# Fitting a nanobody to a strand and a helical face

The site on Chlorovirus 30S ribosomal protein S21 poses a mixed chemical problem. A strand offers backbone hydrogen bonds, neighbouring helices present greasy and aromatic side chains, and charged groups lie among them. A binder must cover the oily parts without stranding the polar ones.

Target sequence: MVYNMPPKKVVKIELSKEGSLEKYGYHVSDTRDTRRKALNKAIADKKSRDALNLLIKRLNVISIYFKNTKPLYSSRAREDVGYVQKKRDEKYQRQSPRA

Starting nanobody: QVQLVESGGGLVQPGGSLRLSCAASGSIFSKYSKGWYRQAPGKQRELVAHINSGGVELYADSVKGRFTISRDNAKNTVYLQMNSLKPEDTAVYYCNEDSDPDRHPLWLSPSEYSSWGQGTQVTVSS

All structures and binding effects here are computed predictions, and experiments might disagree. Numbering runs sequentially along each chain, without an antibody scheme. Each variant builds on the current lead, the best design so far, with swaps in the binding loops CDR2 and CDR3.

## 1. V56M/W107M

Binder Val56 in CDR2 rests against target Val11 and Tyr65, and binder Trp107 in CDR3 meets the same tyrosine. Can V56M/W107M out-bind the starting design?

Result: No, it is predicted to fall short.

No reliable pose emerges. Flexible methionines may replace the more rigid originals poorly, but neither swap can be singled out.

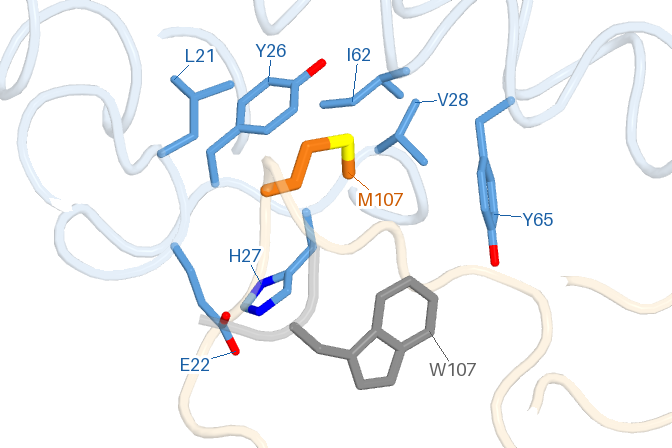
W107M overlaid on the earlier pose near target Ile62 and Tyr65, with the old side chain gray, the new orange and target residues blue. Only one of the repeated predictions is pictured each time, with dashes for its possible hydrogen bonds; some don't hold up in repeat predictions, and the text doesn't count them.

## 2. N52D/G55Y

In CDR2, Asn52 packs against target Tyr65 and hydrogen-bonds to its backbone, while Gly55 grazes target Lys8 and Lys9. Is N52D/G55Y likely to gain or lose affinity?

Result: It is expected to lose affinity.

The binding geometry is uncertain. Aspartate lacks asparagine's hydrogen-bond donor, and tyrosine may strain a loop shaped around glycine.

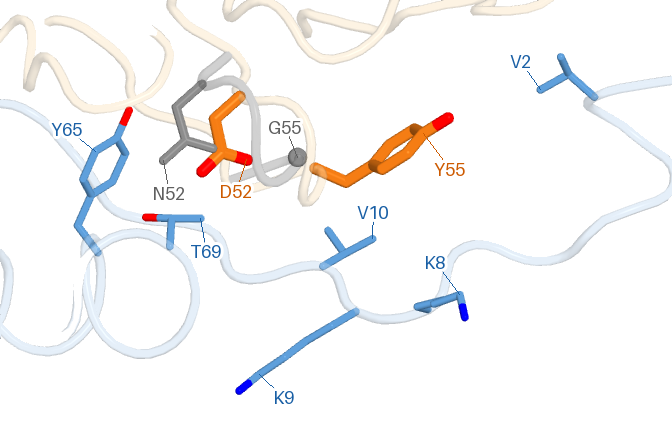
G55Y and N52D with target Lys8, Lys9 and Tyr65.

## 3. V56R/D102G

Binder Val56 contacts target Val11 and Tyr65, and Asp102 in CDR3 hydrogen-bonds to target Thr69. Does V56R/D102G leave the nanobody binding the target better or worse than the current lead?

Result: Worse, by prediction.

Without a trustworthy pose, the cause is tentative: arginine brings charge to a greasy spot, and glycine removes a polar side chain.

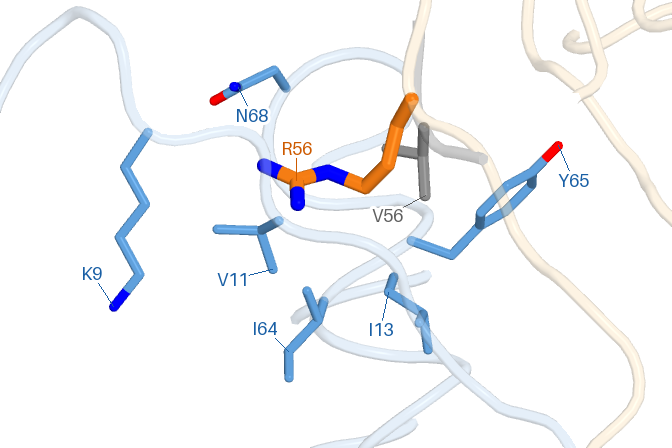
V56R with target Val11, Ile13 and Tyr65.

## 4. H104F

His104 in CDR3 only brushes target His27, Tyr65 and Phe66. Is H104F worth making?

Result: Probably, yes. A large gain in binding is predicted, making this the current lead.

The pose shifts, and Phe104 nestles among target Leu15, Arg58, Val61, Ile62 and Tyr65. Binder Leu106 also reaches target Glu22, and binder Trp107 reaches target Ser16. A nonpolar ring probably suits this largely oily hollow better than histidine, whose nitrogens are costly to pull out of water.

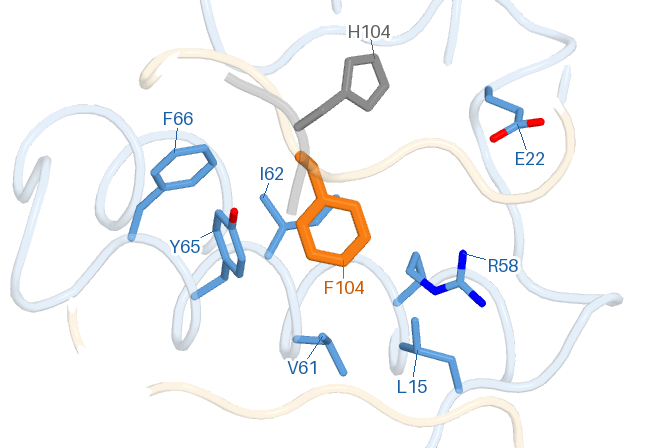
H104F with target Leu15, Val61, Ile62 and Tyr65.

## 5. D102F/P105L

Binder Asp102 now forms a salt bridge with target Lys70 and touches target Tyr73. Nearby in CDR3, Pro105 leans on target Tyr65. Would D102F/P105L bind more weakly or more strongly?

Result: Much more weakly, the prediction says.

In a shifted pose, Phe102 meets target His27, Val28 and Phe66, and Leu105 meets target Ile62, Tyr65 and Phe66. The salt bridge disappears, as does binder Asp61's backbone bond to target Leu15. The new packing apparently cannot repay those losses.

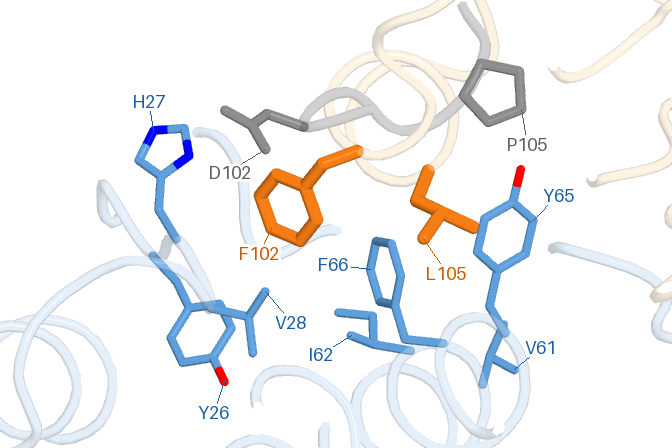
D102F/P105L near target His27, Tyr65 and Phe66, with the old binder overlaid on the new pose.

## 6. N52M

Binder Asn52 still lies against target Tyr65 and bonds to its backbone. Can N52M out-bind the current lead?

Result: No, it is predicted to fall far short.

Met52 keeps the packing but loses the hydrogen bond. Since this swap stands alone, it suggests that the small amide's polar contact matters greatly.

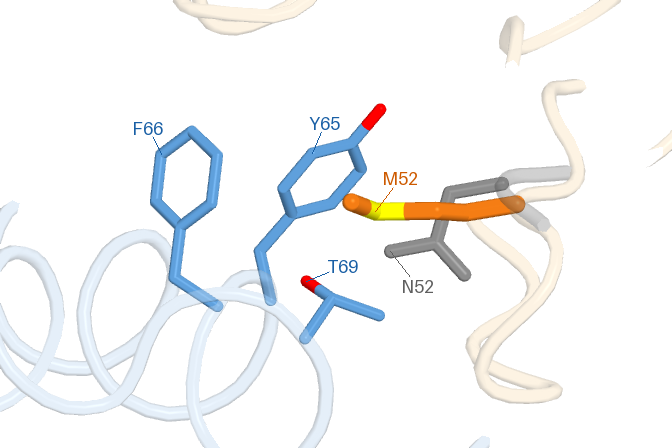
N52M with target Tyr65, Phe66 and Thr69.

## 7. D102V/P105L

Binder Asp102 pairs with target Lys70, and binder Pro105 contacts target Tyr65. Is D102V/P105L likely to gain or lose affinity?

Result: A loss of affinity is expected.

Val102 touches target Phe66 and Tyr73, while Leu105 repeats its earlier contacts. Again the pose moves, sacrificing the salt bridge and binder Asp61's backbone bond. Valine seems less disruptive than phenylalanine, but the lost charge and lost proline cannot be separated.

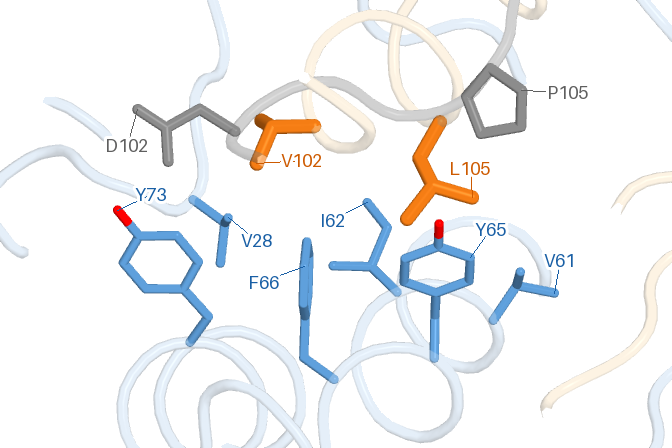
D102V/P105L near target Tyr65, Phe66 and Tyr73, with the old binder overlaid on the new pose.

## 8. L58Y/S109N

Leu58 in CDR2 sits among target Ile13, Leu15 and Tyr65, while Ser109 in CDR3 skims target Glu22. With L58Y/S109N, does the nanobody bind the target better or worse than the current lead?

Result: Far worse, as modelled.

The variant cannot be placed reliably. Tyrosine may be too bulky for the space between strand and helix, though S109N could contribute.

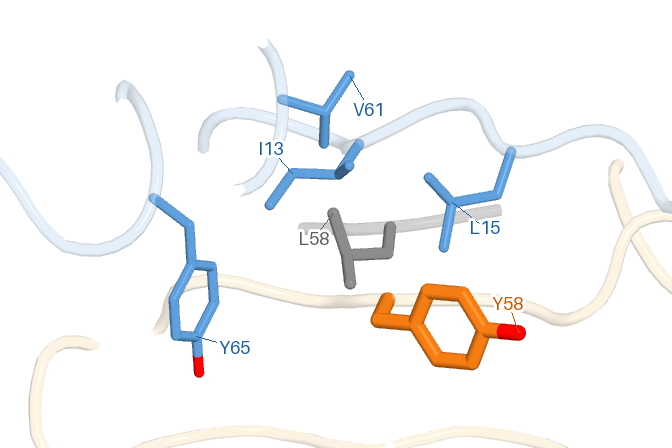
L58Y with target Ile13, Leu15, Val61 and Tyr65.

## 9. L106G

Leu106 in CDR3 rests against target Glu22. Is L106G worth it?

Result: Not for binding, where no change is expected. The current lead stays.

Gly106 hardly reaches the glutamate, and binder Asp61 no longer sits near the like-charged target Glu18. Leucine against a charged side chain probably contributes little.

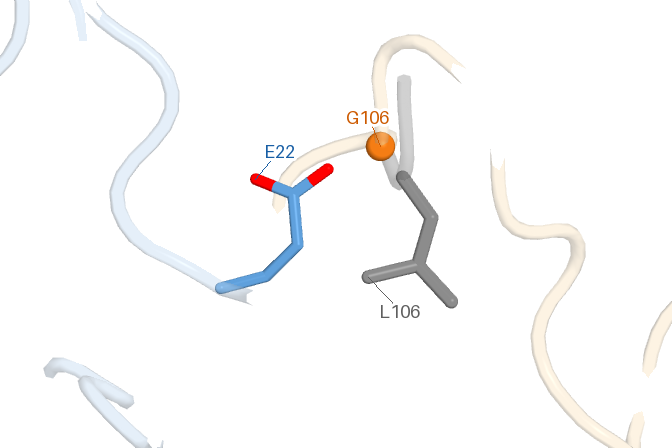
L106G with target Glu22.

## 10. D102E/L108Y

Binder Asp102 contacts target Lys70 and Tyr73, while Leu108 in CDR3 makes a backbone hydrogen bond to target Glu22. Would D102E/L108Y bind more weakly or more strongly?

Result: More strongly, by prediction. Both swaps enter the current lead.

Glu102 keeps the salt bridge and adds a hydrogen bond to target Tyr73. Tyr108 retains the backbone bond and gains packing and a hydrogen bond with target Lys17. Either addition could explain the gain.

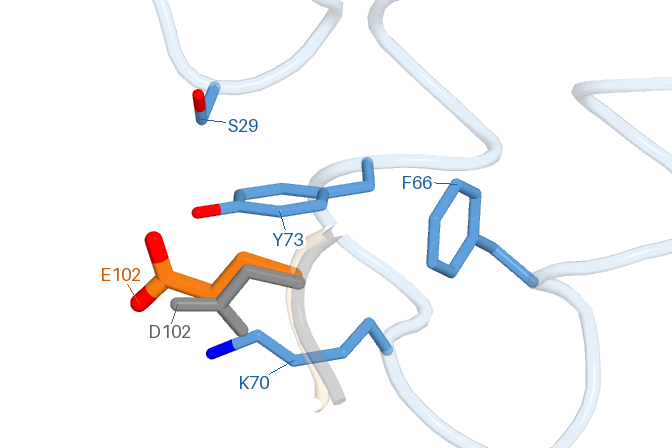
D102E with target Lys70 and Tyr73.

## 11. E102A/F104Y

Binder Glu102 engages target Lys70 and Tyr73, and binder Phe104 occupies the oily hollow. Can E102A/F104Y out-bind the current lead?

Result: No, its computed binding falls far short.

Ala102 keeps only packing with target Tyr73, and Tyr104 loses touch with target Leu15. Removing a salt bridge and pushing a hydroxyl into nonpolar surroundings are both plausible costs.

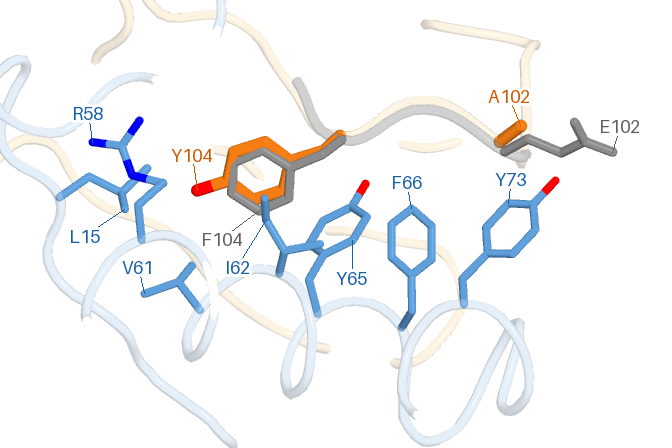
F104Y and E102A with target Leu15, Ile62, Tyr65 and Tyr73.

## 12. G54Y/L58A

In CDR2, Gly54 lightly touches target Thr69, and Leu58 spans target Ile13, Leu15 and Tyr65. Should G54Y/L58A gain or lose affinity?

Result: It is predicted to lose a great deal.

There is no dependable pose to inspect. Alanine may leave a hydrophobic gap, or tyrosine may crowd the loop.

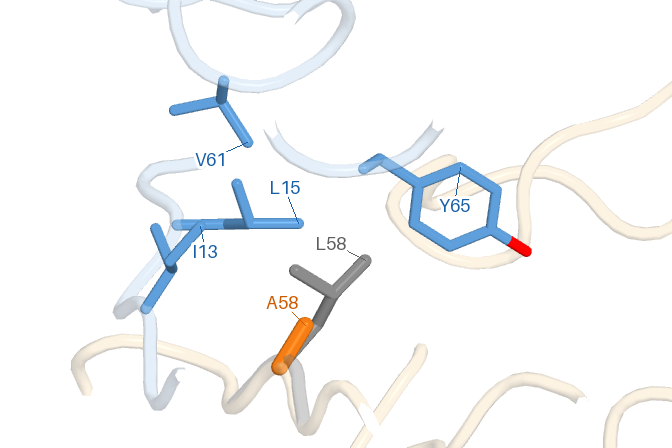
L58A overlaid on the earlier pose, with target Ile13, Leu15 and Tyr65.

## 13. Y59S/P105R

Tyr59 in CDR2 lies against target Lys12 and pairs backbones with target Ile13 and Leu15. Binder Pro105 touches target Tyr65. Does the Y59S/P105R variant hold the target better or worse than the current lead?

Result: Worse, as computed.

Ser59 preserves the backbone pairing but loses the lysine contact. Arg105 meets target Glu22 instead of the tyrosine, and binder Phe104 loses contact with target Leu15, Arg58 and Val61. Proline may help seat that ring, although this pair cannot prove it.

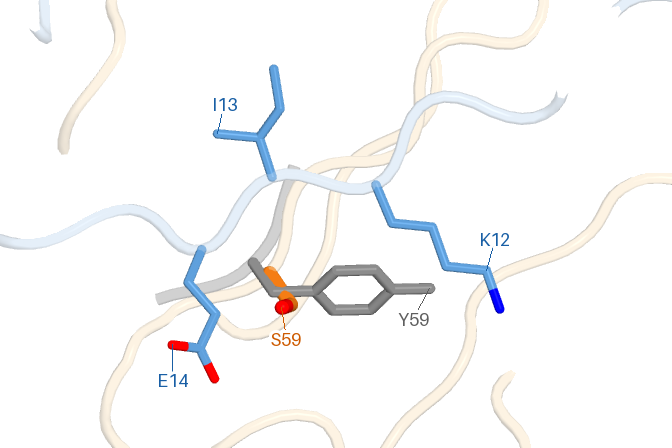
Y59S with target Lys12, Ile13 and Glu14.

## 14. E102D

Binder Glu102 makes a salt bridge to target Lys70 and a hydrogen bond to target Tyr73. Is E102D worthwhile?

Result: Not for binding, which is expected to hold steady. The current lead stays.

Asp102 keeps the bridge without the hydrogen bond, so charge seems more important than length. This also points to L108Y as the source of variant 10's gain.

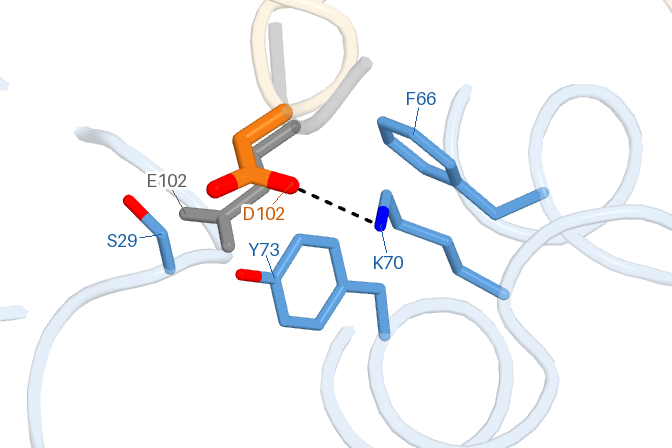
E102D with target Phe66, Lys70 and Tyr73.

## 15. G54L/R103A

Binder Gly54 grazes target Thr69, and Arg103 in CDR3 brushes target His27, Tyr65 and Phe66. Would G54L/R103A bind more weakly or more strongly?

Result: Weaker binding is predicted.

Leu54 gains packing with target Asn68 and Thr69, but binder Asn52 loses its hydrogen bond, and binder Val56 and Tyr59 lose some packing. Added bulk may displace CDR2, though losing the arginine could also matter.

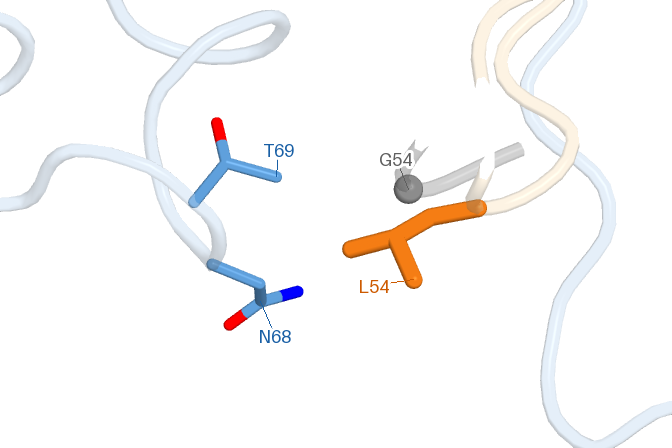
G54L with target Asn68 and Thr69.

## 16. E102D/L106G

Binder Glu102 holds target Lys70 and Tyr73, while binder Leu106 leans on target Glu22. Can E102D/L106G out-bind the current lead?

Result: Yes, it is predicted to, and it becomes the current lead.

Asp102 now makes both the salt bridge and the hydrogen bond, Gly106 scarcely meets target Glu22, and binder Arg103 settles against target His27. Each swap ties when made alone, L106G in an earlier lead. Glycine's flexibility may help the loop accommodate the shorter acid, but the contacts do not settle the cause.

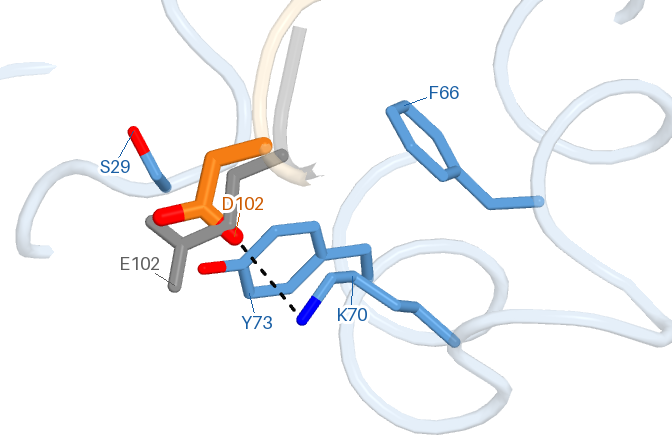
E102D with target Ser29, Lys70 and Tyr73.

## What this target wants

The best design overall is variant 16, carrying H104F/L106G/L108Y with its original Asp102 restored. It is predicted to bind far better than the start, with a confidently modelled interface.

Final sequence: QVQLVESGGGLVQPGGSLRLSCAASGSIFSKYSKGWYRQAPGKQRELVAHINSGGVELYADSVKGRFTISRDNAKNTVYLQMNSLKPEDTAVYYCNEDSDPDRFPGWYSPSEYSSWGQGTQVTVSS

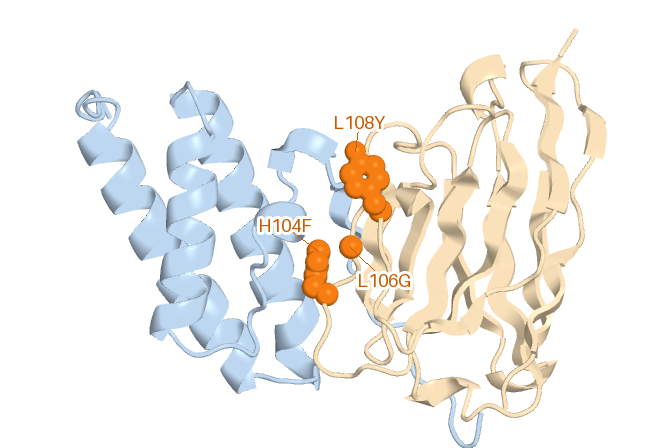
The final complex, with the target pale blue, the binder pale orange and side chains that differ from the start as orange spheres.

The predictions favor a binder that pairs backbones with the target strand through Glu57, Tyr59 and Asp61. Around target Tyr65, they favor polar contacts from binder His50 and Asn52, with compact nonpolar packing from binder Val56, Leu58 and Pro105.

In CDR3, they favor phenylalanine at 104 for the oily hollow, an acid at 102 for target Lys70, and tyrosine at 108 for target Lys17. Binder Trp107 adds packing nearby, while position 106 needs no side chain.

The clearest swap to avoid is methionine for binder Asn52. On the less direct evidence of paired swaps, the predictions also discourage bulk at binder Gly54 or Gly55, resizing Leu58, neutralizing position 102, adding a hydroxyl at 104, and replacing Val56 or Pro105.